A nanobody against a Spirochaetales SEC-C domain-containing protein

A tryptophan on one of the target's helices was the most distinctive residue of the site. With a nearby leucine and phenylalanine it formed a hydrophobic patch, bordered by a glutamate and by arginines. The target was a SEC-C domain-containing protein from a Spirochaetales bacterium, and the binder was a nanobody (VHH).

Target sequence: MERGRKQRLSWKVNLYKGLQRLSSHDPSGALKFFQIALEACPVSERKELARILYFTGITLRKIGLYDSAVKSWNAARRVCRSPLYSTYVKRFSNEYGMARQAHPELDDWRAFYSIQIGKYLKTKKSHSFGTLAEQDMIRDLIFDAWQELIRSGRLLGKTAKEKLKEFHNHEIIFPYFFVPETIAMSLGQVERQRQGMRLCPCGSGLPFHLCCGRRQGGWSALGGKL

Starting nanobody: QVQLVESGGGLVQPGGSLRLSCAASRSISSLIYVGWYRQAPGKERESVASHFKGGRTYYADSVKGRFTISRDNAKNTVYLQMNSLKPEDTAVYYCTTQGMDSGPQSWGQGTQVTVSS

Predicted structure:
Amino acid sequence: MERGRKQRLSWKVNLYKGLQRLSSHDPSGALKFFQIALEACPVSERKELARILYFTGITLRKIGLYDSAVKSWNAARRVCRSPLYSTYVKRFSNEYGMARQAHPELDDWRAFYSIQIGKYLKTKKSHSFGTLAEQDMIRDLIFDAWQELIRSGRLLGKTAKEKLKEFHNHEIIFPYFFVPETIAMSLGQVERQRQGMRLCPCGSGLPFHLCCGRRQGGWSALGGKL
Amino acid sequence: QVQLVESGGGLVQPGGSLRLSCAASRSISSLIYVGWYRQAPGKERESVASHFKGGRTYYADSVKGRFTISRDNAKNTVYLQMNSLKPEDTAVYYCTTQGMDSGPQSWGQGTQVTVSS
């Protein structure tokens, strides 16, 4: 009872601190405060919970995490209906809850790619790519599967929900990668240093070493499964 | 990041033709999407033509049958062949690309096309 009251009060302080950091052009700092506010905010405070999610989305977009930003705005809309949140979702999100692309085929491709990458990484203990060569090969396999899916005509006339079901049910036979741990540790260290400046191919907007190049994986920490 | 430089714009009479070129700073064979957009004064930027890896193309209704998008992977160049030009086609034309596993689109600086007597 007393701990619940302290946590409820602390979320207001962290929301305020997050807003101050955002107004000071420090979105990375703001994000930390908004995350604390979000964890502490009572579920009964629906309007304020949605407001935290709204500013979290703005912050994520400023950092370059476009898909995470639209997920946060979609969550705000679900928690509290508002013309503001609906406007942001309509403007920036596609029907898959990902950042809207220039063409519907790109929206479909990114959803398919994200699902298949998730399936592949789930089979690995690290939940991440060990090398750029591994990543490139897996990307090419997924693209080959995409070309076959498009050619099949199974997506024609389908809604995004129906397409999403097709994407989840599509099975790709991925090659098994096994590297002895001592070699993998050496290669991983060198590869992470070389890859640290490249953007992650999953579409997160983060550098590779801060996303799929981490031992813990990229998107799962934000609850992001399609 | 892919740098894009457009060229081939200019002044042309109605009914004339132009070919726009877009040179990329690295290989375009790995790009899932290349496209052309245009923006007339006081209007929003609009999609004109799209070319997907694997050969699928799309065109705005206003340019179907008159414009053709293509890419030359060996030259790292995207083209827009514009035939039967109309005054309504007057705009700044932008080249854009997207990688298979990358986030936002890359954009060029644009080239002016003016269709006027």

Every structure and binding effect described here was predicted by computation, and none was measured. Residues are numbered sequentially along each chain, without an antibody numbering scheme.

In the starting model, the nanobody's CDR1 lay against target A102, L106, W109 and F143. CDR2 gathered around target H103 and E105, while CDR3 reached target Y66, Q101, W109 and R139. Each mutant was made from the baseline, meaning the best design up to that point, and compared with it. All mutations were in the nanobody.

1. Y33H in CDR1 was combined with F52Q in CDR2, and the mutant ranked far worse than the starting design. In the baseline, Y33 had rested on target A102 and L106, and F52 on target H103, E105 and L106. The mutant could not be placed reliably, so its contacts were unknown. Smaller, more polar side chains probably covered the leucine poorly, although neither mutation could be blamed alone. Both were dropped.

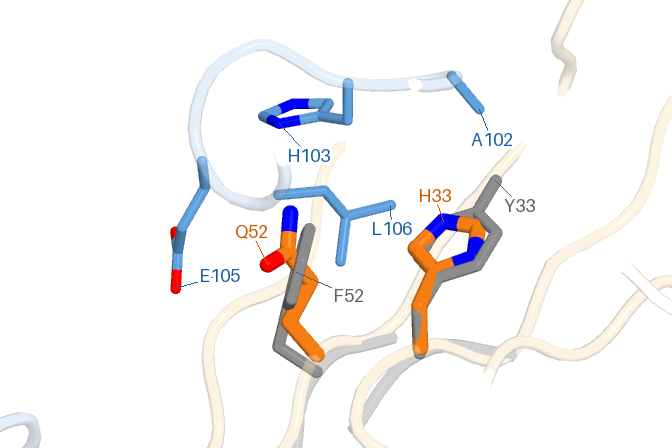
Y33H and F52Q laid onto the baseline pose, with old side chains in gray, new ones in orange, and target A102, H103, E105 and L106 in blue. Throughout, dashed lines are the polar contacts of just the one model drawn; the text follows the consensus of the predictions, so the two can differ.

2. The CDR2 pair F52H and Y58F had a strongly negative predicted effect. Y58 had leaned on target H103 and formed a hydrogen bond to target E105, both of which F52 also touched. No dependable pose emerged for the mutant. Phenylalanine lacks the hydroxyl for that bond, and histidine is more polar than the ring it replaced, so either change may have contributed. The baseline stood.

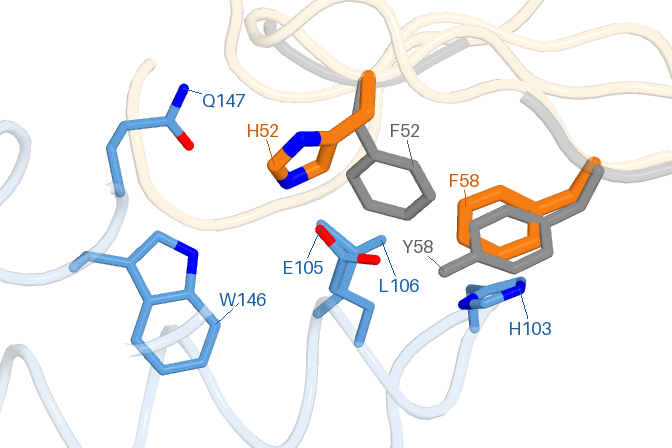
F52H and Y58F overlaid on the baseline pose, near target H103, E105, L106, W146 and Q147.

3. With Y33F alone, predicted affinity decreased. The new CDR1 ring still met target L106 but no longer target A102, and the pose shifted. Nanobody F52 lost its contact with target H103, and nanobody M100 its backbone hydrogen bond to target W109. A new salt bridge from nanobody E44 to target R91 did not compensate. The tyrosine hydroxyl therefore seemed to help seat the binder, despite having no identified hydrogen bond to the target, and Y33 was kept.

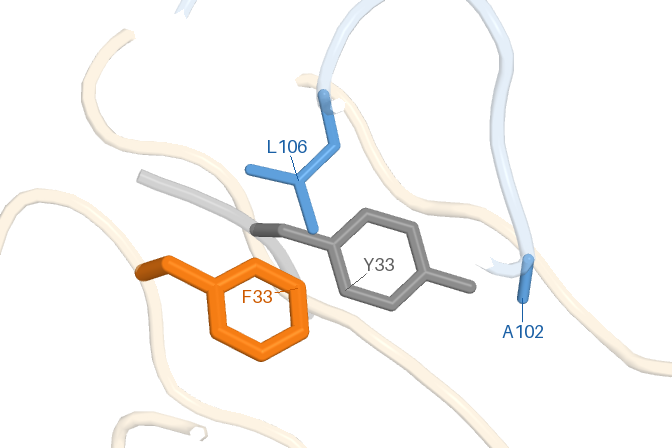
Y33F beside target A102 and L106.

4. S50Y, in CDR2, was expected to give a much weaker binder. The serine had only grazed target H103, and the tyrosine mutant had no trustworthy pose. There may have been too little room for a large ring so close to the nanobody's F52 and Y58. Serine was retained.

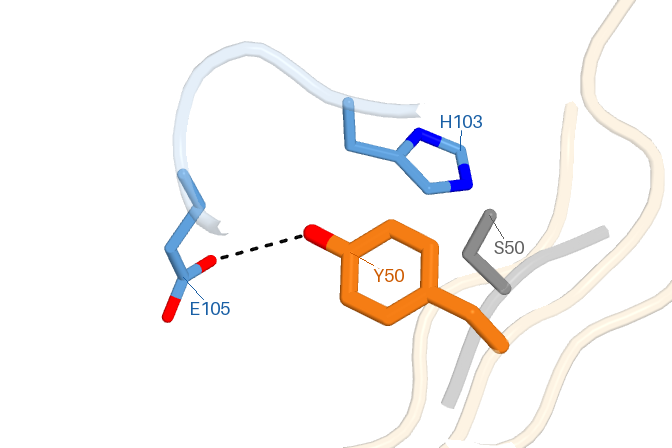
S50Y with target H103 and E105.

5. The CDR2 mutation K53N lowered predicted affinity sharply. The lysine had lain against target F143, whereas the asparagine mutant could not be positioned with confidence. Lysine carries a long hydrocarbon stem beneath its charge, and a short, polar amide plausibly could not replace that surface against an aromatic ring. The mutation was discarded.

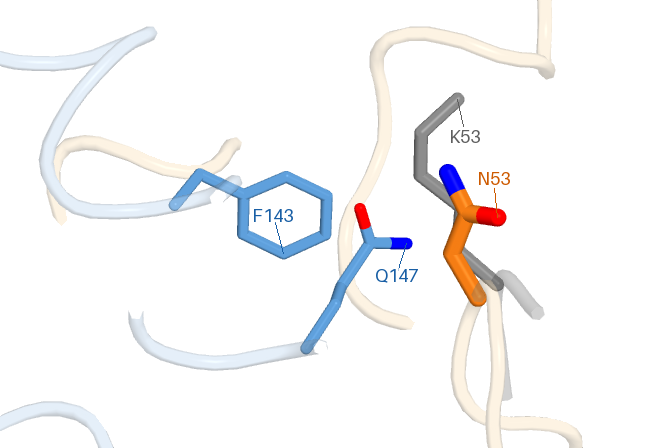
K53N near target F143 and Q147.

6. R56D reversed a charge in CDR2, and the predicted effect was strongly negative. The arginine had formed a salt bridge with target E105 and touched target I150. The mutant's binding mode was unresolved, but an aspartate in the old pose would have faced a like charge and probably fallen short of the isoleucine. R56 stayed.

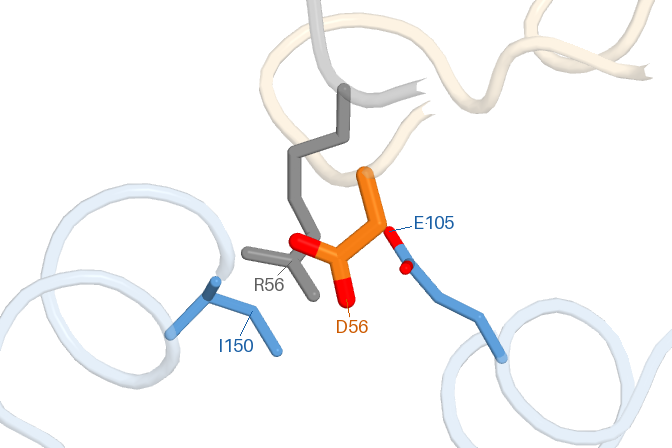
R56D superimposed on the baseline pose, with target E105 and I150.

7. A mutant carrying Y33R in CDR1 and R56K in CDR2 ranked worse. K56 preserved the salt bridge to target E105 and lay against that residue, but gave up target I150. R33 only skimmed target H103 and L106, in place of the tyrosine's close contact with target A102 and L106. Nanobody F52 also lost touch with target E105. The cost may have come from poorer nonpolar contact at either mutated position, and the starting design remained the baseline.

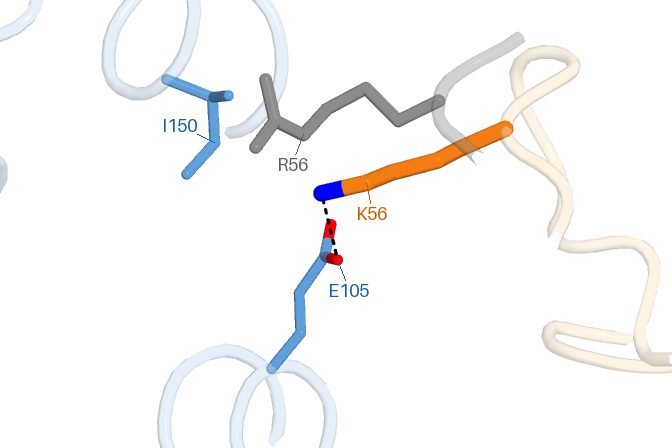
R56K alongside target E105 and I150.

8. With D101L in CDR3, predicted affinity increased. The aspartate had made a salt bridge with target R139 and touched target P201, while the leucine settled against target Y113. Elsewhere, nanobody K53 gained a backbone hydrogen bond to target Q147, and nanobody Y58 added close contact with target E105. Charged groups must shed water to pair, so a leucine on an aromatic ring may have been worth more than the salt bridge. This mutant became the baseline.

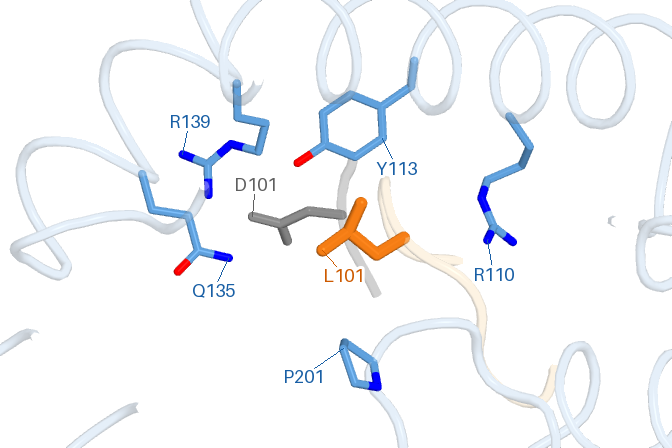
D101L among target R110, Y113, Q135, R139 and P201.

9. P104R, also in CDR3, had a positive predicted effect. Arginine lay against target Y66, as proline had. The contacts that nanobody K53 and Y58 had just gained disappeared, along with that between nanobody Y33 and target A102. The contacts thus did not explain the improvement, although removing proline's backbone constraint might have helped the loop. P104R was carried forward with D101L.

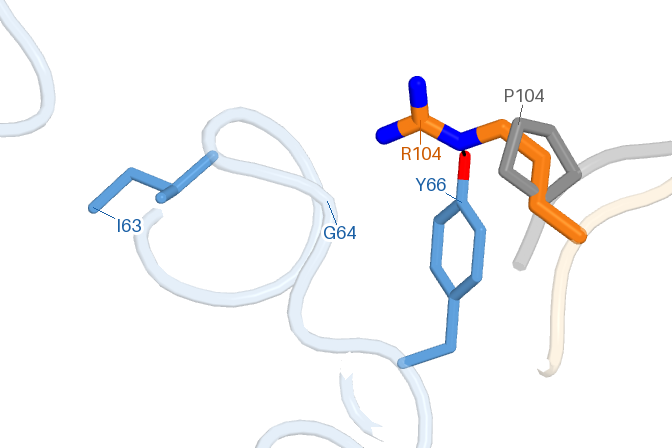
P104R next to target I63, G64 and Y66.

10. I32M, in CDR1, left predicted affinity essentially unchanged. Isoleucine and methionine both contacted target L106, W109 and F143, and nanobody Y33 regained target A102. The hydrophobic patch appeared to accept either a branched or an unbranched side chain of about this size. The baseline kept I32.

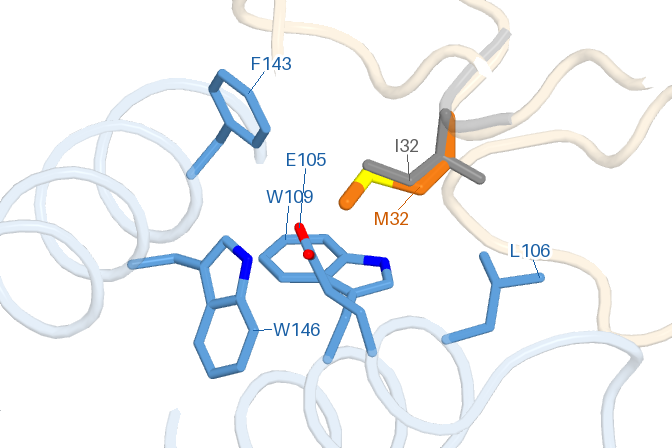
I32M with target E105, L106, W109, F143 and W146.

11. The CDR3 mutant S102I ranked far worse. Serine had brushed target R110, and isoleucine found no lasting partner. Nanobody Y33 and Q105 gained contact with target A102, and nanobody Y37 formed a hydrogen bond to its backbone, so the contacts offered little explanation. A branched, nonpolar residue may have strained the loop or remained exposed to water. It was not adopted.

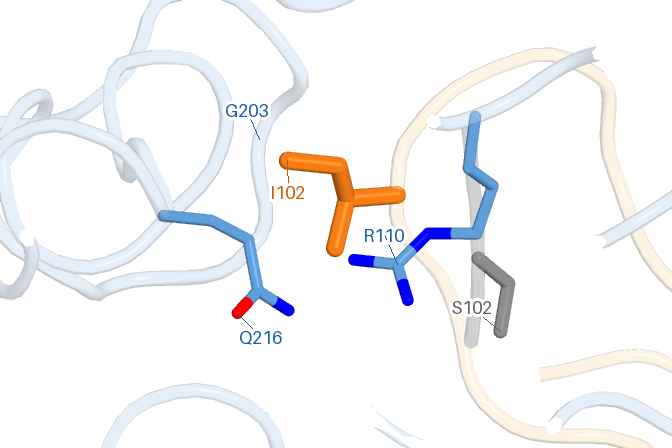
S102I with target R110, G203 and Q216.

12. I32A shortened the CDR1 side chain, and predicted affinity decreased greatly. Where isoleucine had spanned target L106, W109 and F143, alanine scarcely reached the leucine. Nanobody M100 also lost target R139. Nanobody Y33 gained contact with target A102, and new hydrogen bonds involving backbone atoms joined nanobody Q98 to target A102 and nanobody L101 to target R110, but these did not make up the loss. Read together with I32M, the result suggested that the patch needed nonpolar bulk. Isoleucine stayed.

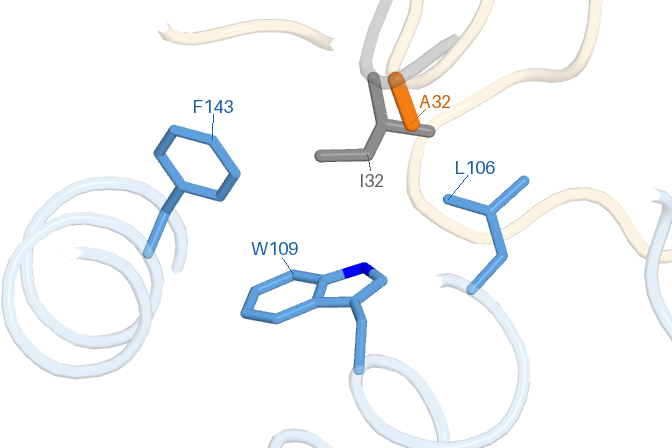
I32A facing target L106, W109 and F143.

13. S50L in CDR2 together with M100Q in CDR3 was expected to make a far weaker binder. S50 had been in marginal contact with target H103. M100 had nestled among target W109, R139 and F143, with a backbone hydrogen bond to the tryptophan. The mutant gave no reliable pose. Crowding at position 50, as suspected for S50Y, or a polar amide among aromatic rings could have been responsible. Neither mutation was kept.

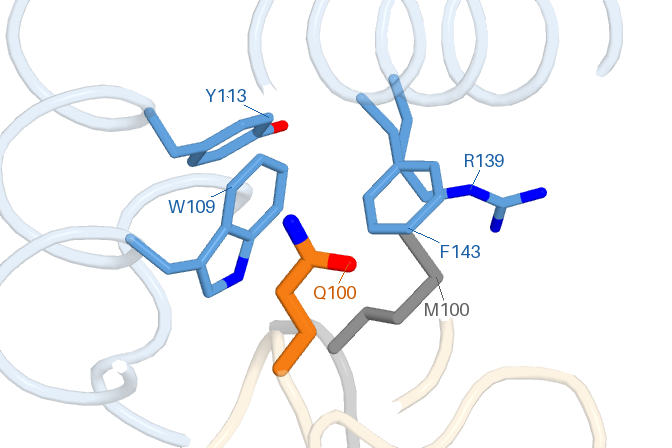
M100Q laid onto the baseline pose, among target W109, Y113, R139 and F143.

14. G103Q and Q105G were made together in CDR3, and the mutant ranked better. G103 had only lightly touched target Q101 and R110. The new Q103 fitted against target Y66, D67 and R110, hydrogen-bonded to the backbone of Y66 and D67, and made a backbone hydrogen bond to target Q101. Nanobody position 105 merely traded a glancing contact with target A102 for one with target Q101. Elsewhere, nanobody Y33 reached target H103 and nanobody Y37 bonded to the backbone of target A102, while nanobody I32 lost target L106 and nanobody R104 approached the like charge of target R61. Glutamine's amide, able to donate and accept hydrogen bonds, was a likely source of the gain, but added flexibility from G105 could not be excluded. Both mutations entered the baseline.

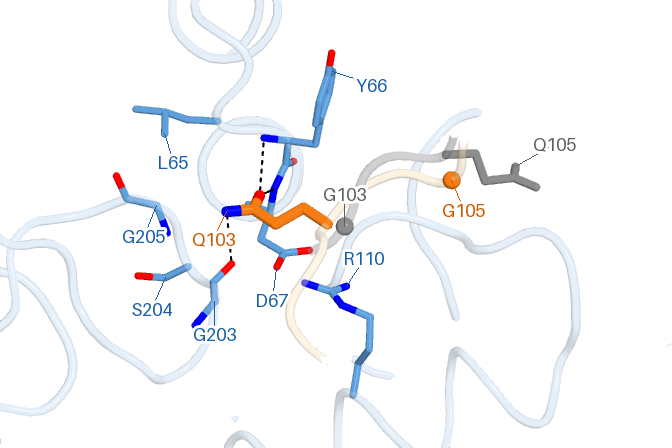
G103Q and Q105G with target residues including L65, Y66, D67 and R110.

15. For Y33E in CDR1, the predicted effect was large and negative. The tyrosine had been resting on target H103 and L106, and the glutamate mutant could not be placed with any certainty. Losing the ring probably uncovered the leucine, and an acid near target E105 may have added repulsion. The baseline was unchanged.

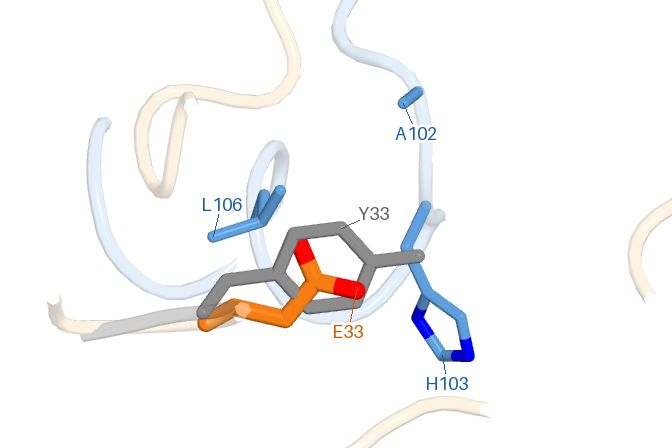
Y33E overlaid on the baseline pose, beside target A102, H103 and L106.

The best design overall carried D101L, G103Q, P104R and Q105G, all in CDR3. It ranked far better than the starting nanobody, and its interface was predicted with confidence.

Final nanobody: QVQLVESGGGLVQPGGSLRLSCAASRSISSLIYVGWYRQAPGKERESVASHFKGGRTYYADSVKGRFTISRDNAKNTVYLQMNSLKPEDTAVYYCTTQGMLSQRGSWGQGTQVTVSS

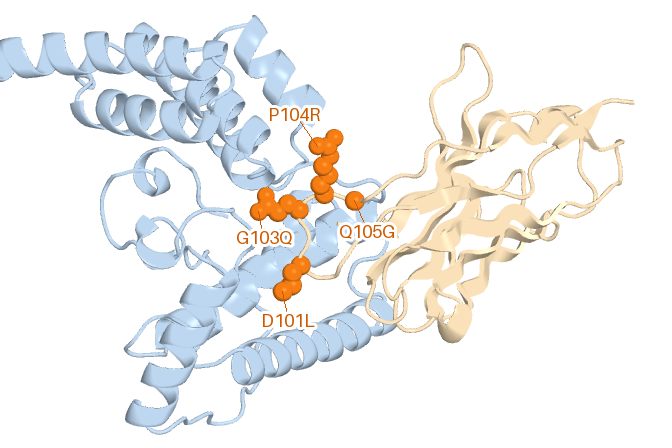
The whole final complex, with the target in pale blue, the nanobody in pale orange, and side chains that differ from the start as orange spheres.

The predictions favored a binder that covered target L106, W109 and F143 with substantial side chains. On the nanobody, this meant isoleucine or methionine at position 32, tyrosine at 33 and a long lysine at 53. F52 and M100 lay on the same patch, although they were mutated only alongside other residues. Around target E105, the favored arrangement was a positive charge at nanobody position 56, supported by a hydrogen bond from Y58.

In CDR3, the predictions favored leucine at 101 against target Y113, arginine at 104 beside target Y66, and glutamine at 103 reaching the target backbone, accompanied by glycine at 105. They disfavored bulky replacements for the serines at nanobody positions 50 and 102, short side chains at 32 and 53, and acids at 33 and 56.